# Interface mutations in an antibody Fv designed against a bacterial MaoC family dehydratase

Target, a bacterial MaoC family dehydratase: MAPDLKPGSRLDELTVPPISRHTLALFAGASGDHNPIHVDLDVAKSAGLDDVFAHGMLSMAYLARLLTNNFPPDKLRSYRVRFAAITPVHGRPSCQAVVNGITDVDGERVATLDLTVTLADGTVTLTGEASVALD

Starting Fv, with heavy (H:) and light (L:) chains each numbered sequentially: VH: QVQLVQSGAEVKKPGASVKVSCKAFGYTITDYHTHWVRQAPGQGLEWVGWIYRLNGNTKYAQKFQGRVTMTRDTSISTAYMELSRLRSDDTAVYYCAREIVRRGSLYLDVWGQGTMVTVSS VL: DIQMTQSPSSVSASVGDRVTIACRASQDIDSFLNWYQQRPGKAPQLLIYAADTLQSGVPSRFSGSGSGTDFTLTINSLQPEDFATYYCQQDYTDPWTFGGGTKLEIK

Folding the sequences together gives this model.
Amino acid sequence: MAPDLKPGSRLDELTVPPISRHTLALFAGASGDHNPIHVDLDVAKSAGLDDVFAHGMLSMAYLARLLTNNFPPDKLRSYRVRFAAITPVHGRPSCQAVVNGITDVDGERVATLDLTVTLADGTVTLTGEASVALD
Amino acid sequence: QVQLVQSGAEVKKPGASVKVSCKAFGYTITDYHTHWVRQAPGQGLEWVGWIYRLNGNTKYAQKFQGRVTMTRDTSISTAYMELSRLRSDDTAVYYCAREIVRRGSLYLDVWGQGTMVTVSS
Amino acid sequence: DIQMTQSPSSVSASVGDRVTIACRASQDIDSFLNWYQQRPGKAPQLLIYAADTLQSGVPSRFSGSGSGTDFTLTINSLQPEDFATYYCQQDYTDPWTFGGGTKLEIK
């Protein structure tokens, strides 16, 4: 059980091992996002990049896991993100959440969470928000 | 009653270093990133760099790379910015500020009062 | 880096006037644009985030609009406390960059 939440409370961060090229290949297949920029080094270099980079949806999935690690999935009322920067191959995403506020919605206590994903150097790759029922 | 309180004004000669402190009240500095922004007299705002809340890693604007060091002492909730090899064009007010995320946006919600650093021979 | 260009660099106006300040980004930044007010001798304070959302406690005479590359800050019915310098700032990508400022002066 998460501790009692109040505005300003932070969930325990979710860190991810370095994202391998093998992970990107598997995710391309599983997600249906077959854009070769994520898996084909020749394509990435022809586009002016030093290497391939992760699908934005992969980091969105890691950030969703932070939520489901802390709350039952059926309590998640809303979840949306913005993609702010690329996640390079071998990056180590850190998924973070802070409680913005808690309100009553139709007799149910609902927490609003402000979400971020950052790389080890602090680069923000995703921001977002979620709402979660607490009762 | 969240606030940031900075150290007092400094007068330095070219070639010297300055270290500005920024103490947080009403919150813990490991809960938010801390930015440094400067403003030369009569000029606009210029980002200097920041300290990442989770691990204390720093990122600096390219023009300051190699001359600026940002540190913190979490036991006294205080951030520091040290700028070395000072030049006359480093004369500015230096602000510390707290970053917050709100509904997907990132911005500086609490600012220190500013520290005037004057570099003159 | 994303360059933020504000216009005009200064404007003179009277109490009660309506003023519009423009900010242009060198590339598409969606709605990731913040506005700050800086009164003389004071630190900046946030007015608007996400291009159009007022920070808590900001009077409703302030409004923001725009997306992509072109943004505006509008102040309806100027008050004496509104004479300050206004800065836009993008939070779309590293490094964060500010506009050059627009100084609003009493006519």

All structures and outcomes described here were computational predictions, evaluated at the binding interface rather than measured.

## 1. H:D31->K/H:I100->G

When H:D31->K/H:I100->G was introduced, predicted affinity fell far below that of the parent, here the starting Fv. H:D31 in CDR-H1 had hydrogen-bonded through its backbone to target R10, whereas H:I100 in CDR-H3 had no stable target contact. The variant could not be placed reliably on the target. Lysine may have been repelled by the arginine, and glycine may have loosened CDR-H3.

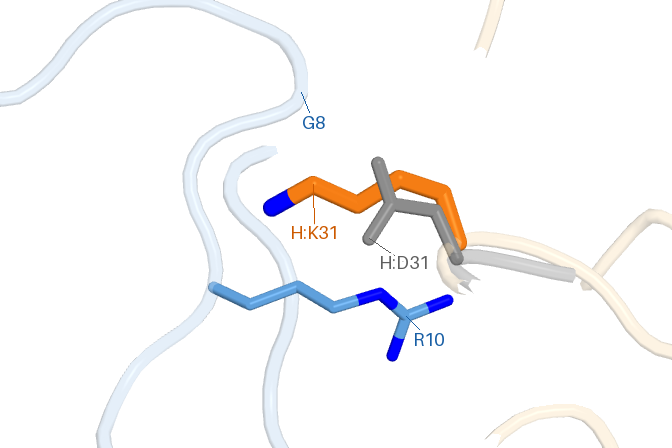
H:D31->K overlaid on the parent pose near target G8 and R10, with the old side chain in gray, the new one in orange and target residues in blue. The close-ups each come from a single predicted structure, whose polar contacts are dashed; the discussion ignores those that don't recur across predictions.

## 2. H:R53->K/L:D91->L

H:R53->K/L:D91->L was evaluated and predicted to bind much more weakly than the parent. H:R53 in CDR-H2 had hydrogen-bonded to target Q96 and rested against target R10 despite their like charges. L:D91 in CDR-L3 had formed a salt bridge with target R82. No dependable binding mode emerged, possibly because leucine cannot pair with a charge and the shorter lysine reproduced arginine's hydrogen bonding poorly.

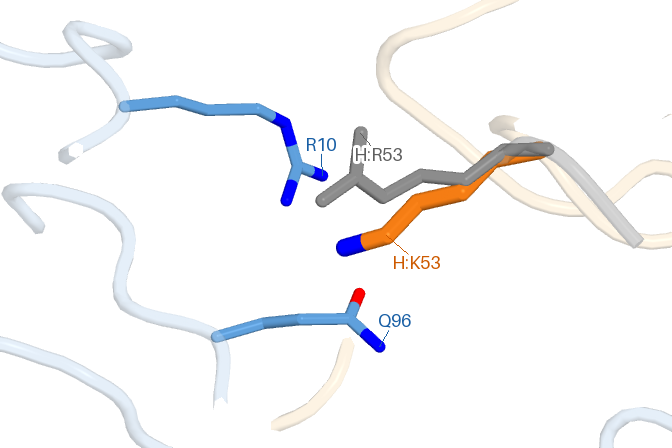
H:R53->K overlaid on the parent pose, with target R10 and Q96.

## 3. H:Y52->H/L:D94->S

Given H:Y52->H/L:D94->S, the variant was expected to fall far short of the parent in binding. H:Y52 in CDR-H2 had hydrogen-bonded to target Q96 and T118 and lain against target T118, A120 and G122, spanning strand and loop residues. L:D94 in CDR-L3 had only grazed target T123. The new contacts were uncertain, but the smaller histidine ring may have failed to span the same surface.

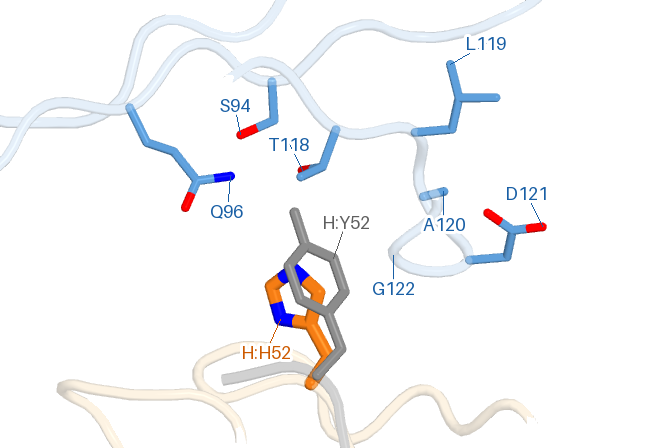
H:Y52->H overlaid on the parent pose, with target Q96, T118, A120 and G122.

## 4. H:N55->Y/L:D91->Q

The H:N55->Y/L:D91->Q variant was predicted to bind far less avidly than the parent. H:N55 in CDR-H2 had hydrogen-bonded to the backbone of target A120, a role suited to a compact amide and probably hard for tyrosine to fill. Glutamine at L:91 kept polarity but lacked the charge that had paired with target R82. Either change could explain why the modelled complex was unreliable.

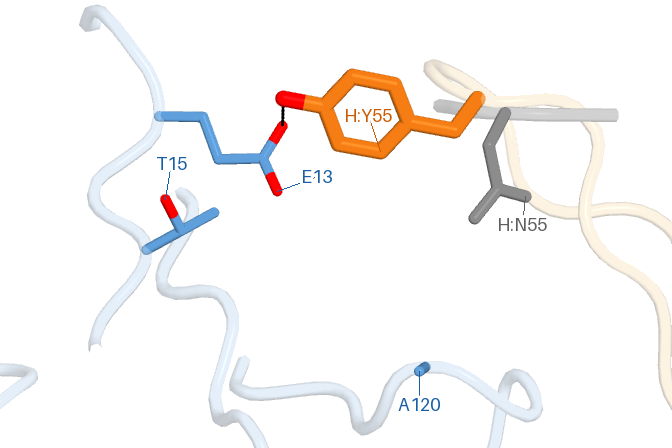
H:N55->Y with target E13, T15 and A120.

## 5. H:Y52->T/H:R102->K

With H:Y52->T/H:R102->K in place, computed affinity dropped steeply. Threonine retained a hydroxyl but lacked the ring that had covered target T118, A120 and G122. H:R102 in CDR-H3 had lain against target N100 and hydrogen-bonded to it. The variant had no well-defined placement, perhaps because both replacements were too short to reach the original partners.

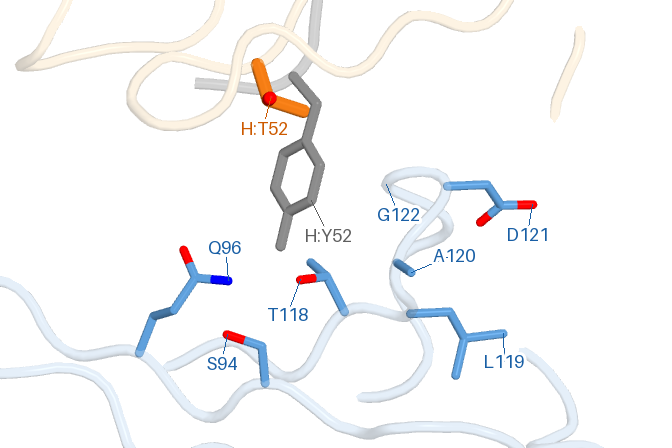
H:Y52->T overlaid on the parent pose, with target Q96, T118, A120 and G122.

## 6. H:R103->N/L:F32->Y

On evaluation, H:R103->N/L:F32->Y gave much weaker predicted binding than the parent. H:R103 in CDR-H3 had made a backbone hydrogen bond to target D114 and leaned on target E129, while L:F32 in CDR-L1 had contacted target R82. No trustworthy contacts were obtained for the variant. Tyrosine conserved the aromatic ring, so the loss of a positive charge near these acidic residues was the more plausible cause, although it was not tested alone.

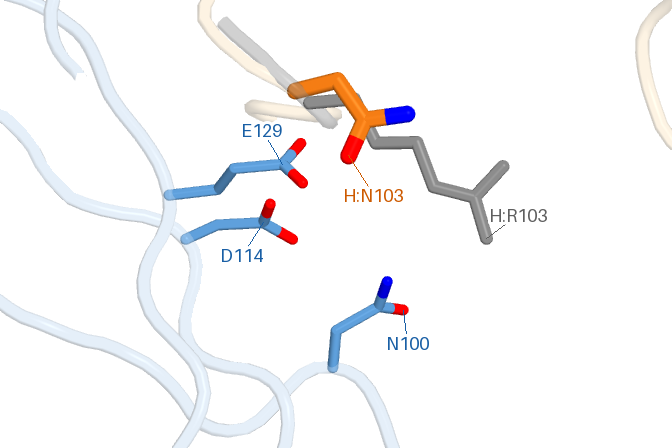
H:R103->N overlaid on the parent pose, with target N100, D114 and E129.

## 7. H:Y52->H/H:R102->H

Given H:Y52->H/H:R102->H, the variant was expected to trail the parent by a wide margin. Its position on the target was unresolved. Histidine is shorter than either original residue and mostly uncharged at neutral pH, so it may have missed both the H:Y52 contacts around target T118 and the H:R102 hydrogen bond to target N100.

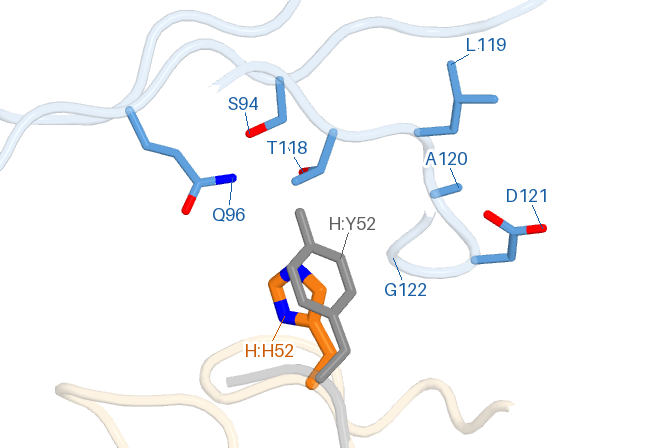
H:Y52->H overlaid on the parent pose, with target S94, Q96 and T118 through G122.

## 8. H:R102->K/L:F32->I

The H:R102->K/L:F32->I variant was modelled as binding much less avidly than the parent, and no convincing complex was found. Lysine removed the guanidinium group from the side chain that had met target N100. Isoleucine replaced the flat ring beside target R82 with a branched chain, which may have been a poorer surface for arginine to lie against.

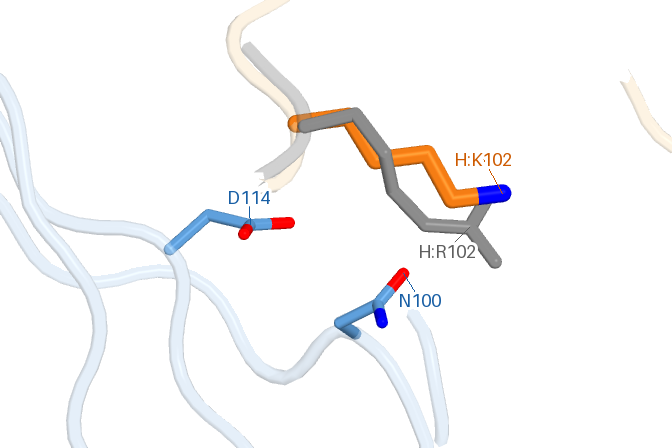
H:R102->K with target N100 and D114.

## 9. H:Y52->V/H:G104->K

When H:Y52->V/H:G104->K was made, predicted affinity declined sharply. Valine offered neither the ring nor the hydroxyl of H:Y52. H:G104 in CDR-H3 had hydrogen-bonded through its backbone to target R82 and T127, a close approach that a long cationic side chain might obstruct. The variant's geometry was too uncertain to confirm this, and the starting Fv remained the parent.

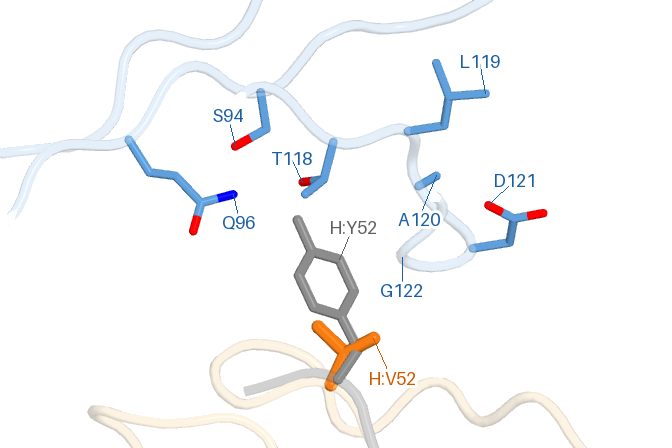
H:Y52->V overlaid on the parent pose, with target Q96, T118, A120 and G122.

## 10. H:L54->D/L:F32->Y

H:L54->D/L:F32->Y was evaluated and predicted to bind more strongly than the parent. In CDR-H2, H:L54 had rested on target Q96, whereas H:D54 sat near the like charge of target E13. L:Y32 lay against target R82 as phenylalanine had. Elsewhere, H:H33 gained a hydrogen bond to the backbone of target G122.

The contacts at the mutated sites did not explain the gain, although the new hydrogen bond may have contributed. The tolerance of L:Y32 here also pointed to H:R103->N as the likelier liability in variant 6. Both H:D54 and L:Y32 were carried forward.

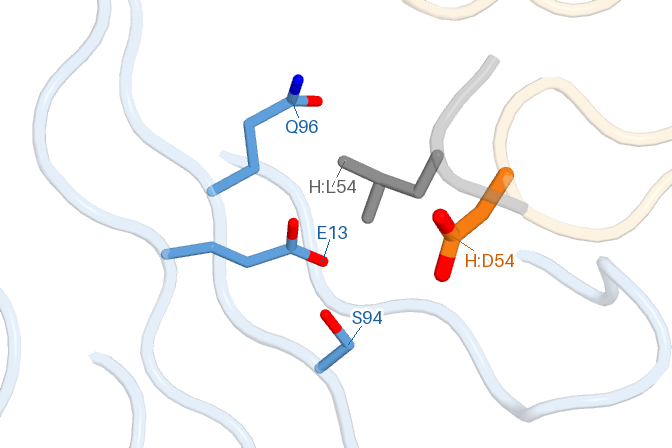
H:L54->D with target E13, S94 and Q96.

## 11. H:D54->K/H:E99->L

Given H:D54->K/H:E99->L, the variant was expected to far surpass its parent, variant 10, in binding. Where aspartate had faced a like charge, H:K54 lay along target E13, formed a salt bridge with it and hydrogen-bonded to target T15 and S94. In CDR-H3, H:E99 had only brushed target V124, and H:L99 made no persistent contact. H:Y52 lost its hydrogen bond to target T118.

A flexible amine suits a site made of a carboxylate and hydroxyl groups, so charge reversal was a plausible explanation, but its effect could not be separated from that of H:E99->L. Both mutations were retained.

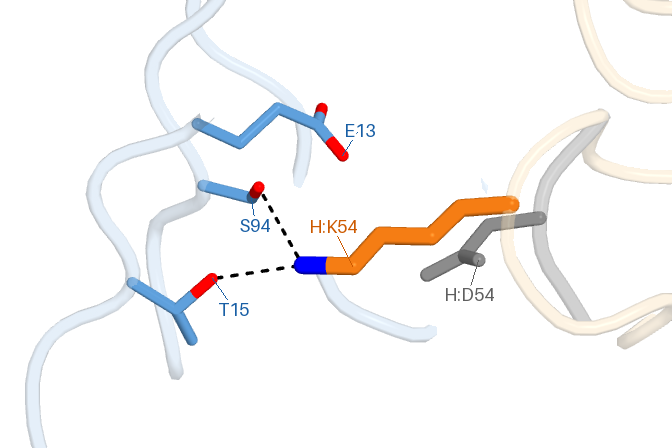
H:D54->K with target E13, T15 and S94.

## 12. H:H33->Y/H:L108->F

The H:H33->Y/H:L108->F variant was predicted to bind more avidly than its parent, variant 11. H:H33 in CDR-H1 had touched target G122 and hydrogen-bonded to its backbone. H:Y33 kept both interactions and extended the packing to target T118 and V124. Neither residue at H:108, in CDR-H3, contacted the target consistently.

Nearby, H:Y52 regained its hydrogen bond to target T118 but lost its packing against target A120. H:W50 gave up a hydrogen bond to the backbone of target D121 and a contact with target T123. Broader coverage by the new tyrosine may have outweighed these losses, though H:F108 could have helped indirectly. This variant became the parent.

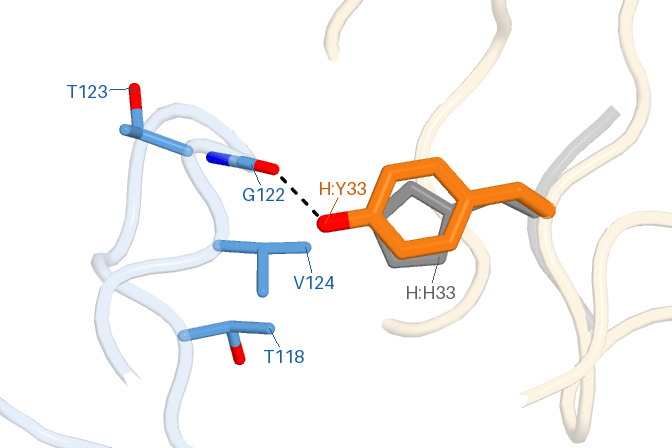
H:H33->Y with target T118, G122, T123 and V124.

## 13. H:S105->E/L:Y32->E

With H:S105->E/L:Y32->E in place, computed affinity fell far below that of the parent. H:S105 in CDR-H3 had made only marginal contact with target R82, while L:Y32 had rested against it. Although glutamates might be expected to attract arginine, no reliable complex was predicted. Losing the ring and crowding acidic groups near L:D91 may have outweighed any attraction, and neither mutation was kept.

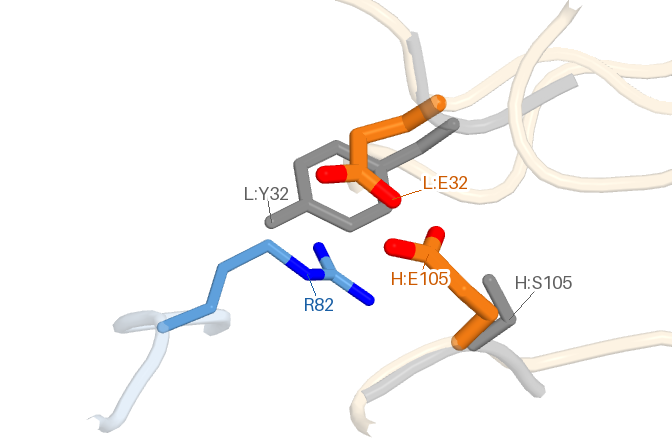
H:S105->E/L:Y32->E with target R82.

## 14. H:Y52->R/L:D91->Y

On evaluation, H:Y52->R/L:D91->Y was predicted to bind much more weakly than the parent. H:Y52 had covered target T118 and G122 and hydrogen-bonded to the former, while L:D91 had held target R82 by a salt bridge and a backbone hydrogen bond. The variant's binding mode was indeterminate. Flexible arginine probably substituted poorly for the ring, and tyrosine at L:91 could not supply the negative charge.

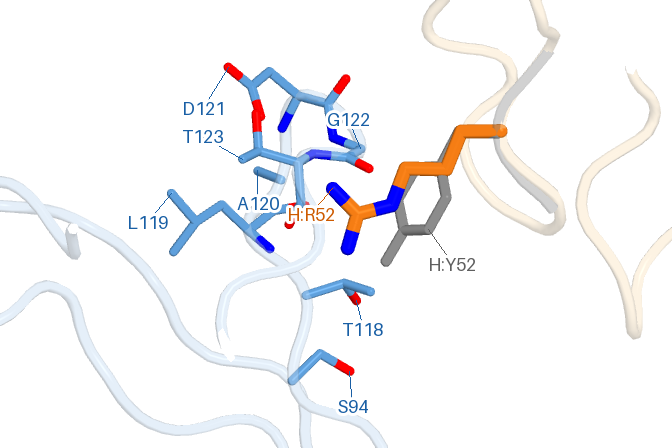
H:Y52->R overlaid on the parent pose, with target S94 and T118 through T123.

## Final design and target preferences

Variant 12 was the best overall and was predicted to bind far more strongly than the starting Fv, with a confidently modelled interface. Its net changes were H:H33->Y/H:L54->K/H:E99->L/H:L108->F/L:F32->Y.

Final Fv: VH: QVQLVQSGAEVKKPGASVKVSCKAFGYTITDYYTHWVRQAPGQGLEWVGWIYRKNGNTKYAQKFQGRVTMTRDTSISTAYMELSRLRSDDTAVYYCARLIVRRGSLYFDVWGQGTMVTVSS VL: DIQMTQSPSSVSASVGDRVTIACRASQDIDSYLNWYQQRPGKAPQLLIYAADTLQSGVPSRFSGSGSGTDFTLTINSLQPEDFATYYCQQDYTDPWTFGGGTKLEIK

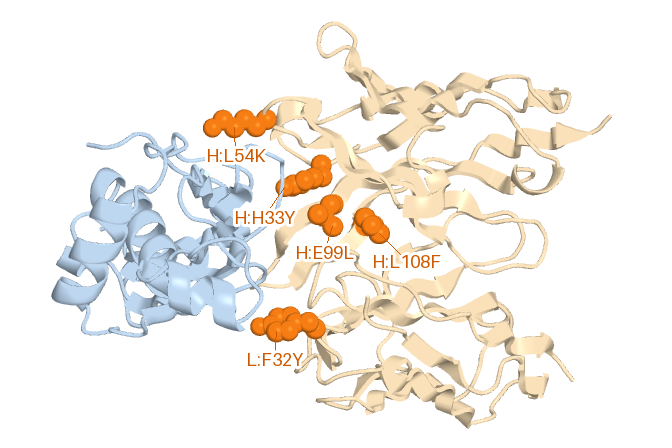
The final complex, with the target in pale blue, the binder in pale orange and side chains that differ from the start as orange spheres.

Because mutations were always paired, preferences at single positions remained inferences. Around target T118 and the A120–V124 loop, the predictions favored aromatic packing by H:Y33, H:W50 and H:Y52, with the small amides H:N55 and H:N57 bonding to the target backbone. Target E13, T15 and S94 were best matched by a long cationic hydrogen-bond donor at H:54. Nearby, H:R53 also paired with target E13, and H:D31 with target R10.

Along the target strands, the favored designs kept H:R102 at target N100, H:R103 at target D114 and E129, and glycine at H:104, with aliphatic H:V101 and H:L106 against target T127. Target R82 was best served by an aspartate at L:91 together with an aromatic ring at L:32.

The predictions disfavored variants that replaced H:Y52, neutralized L:D91, removed the ring at L:32, shortened H:R102 or H:R103, enlarged H:N55 or H:G104, or combined lysine at H:31 with glycine at H:100.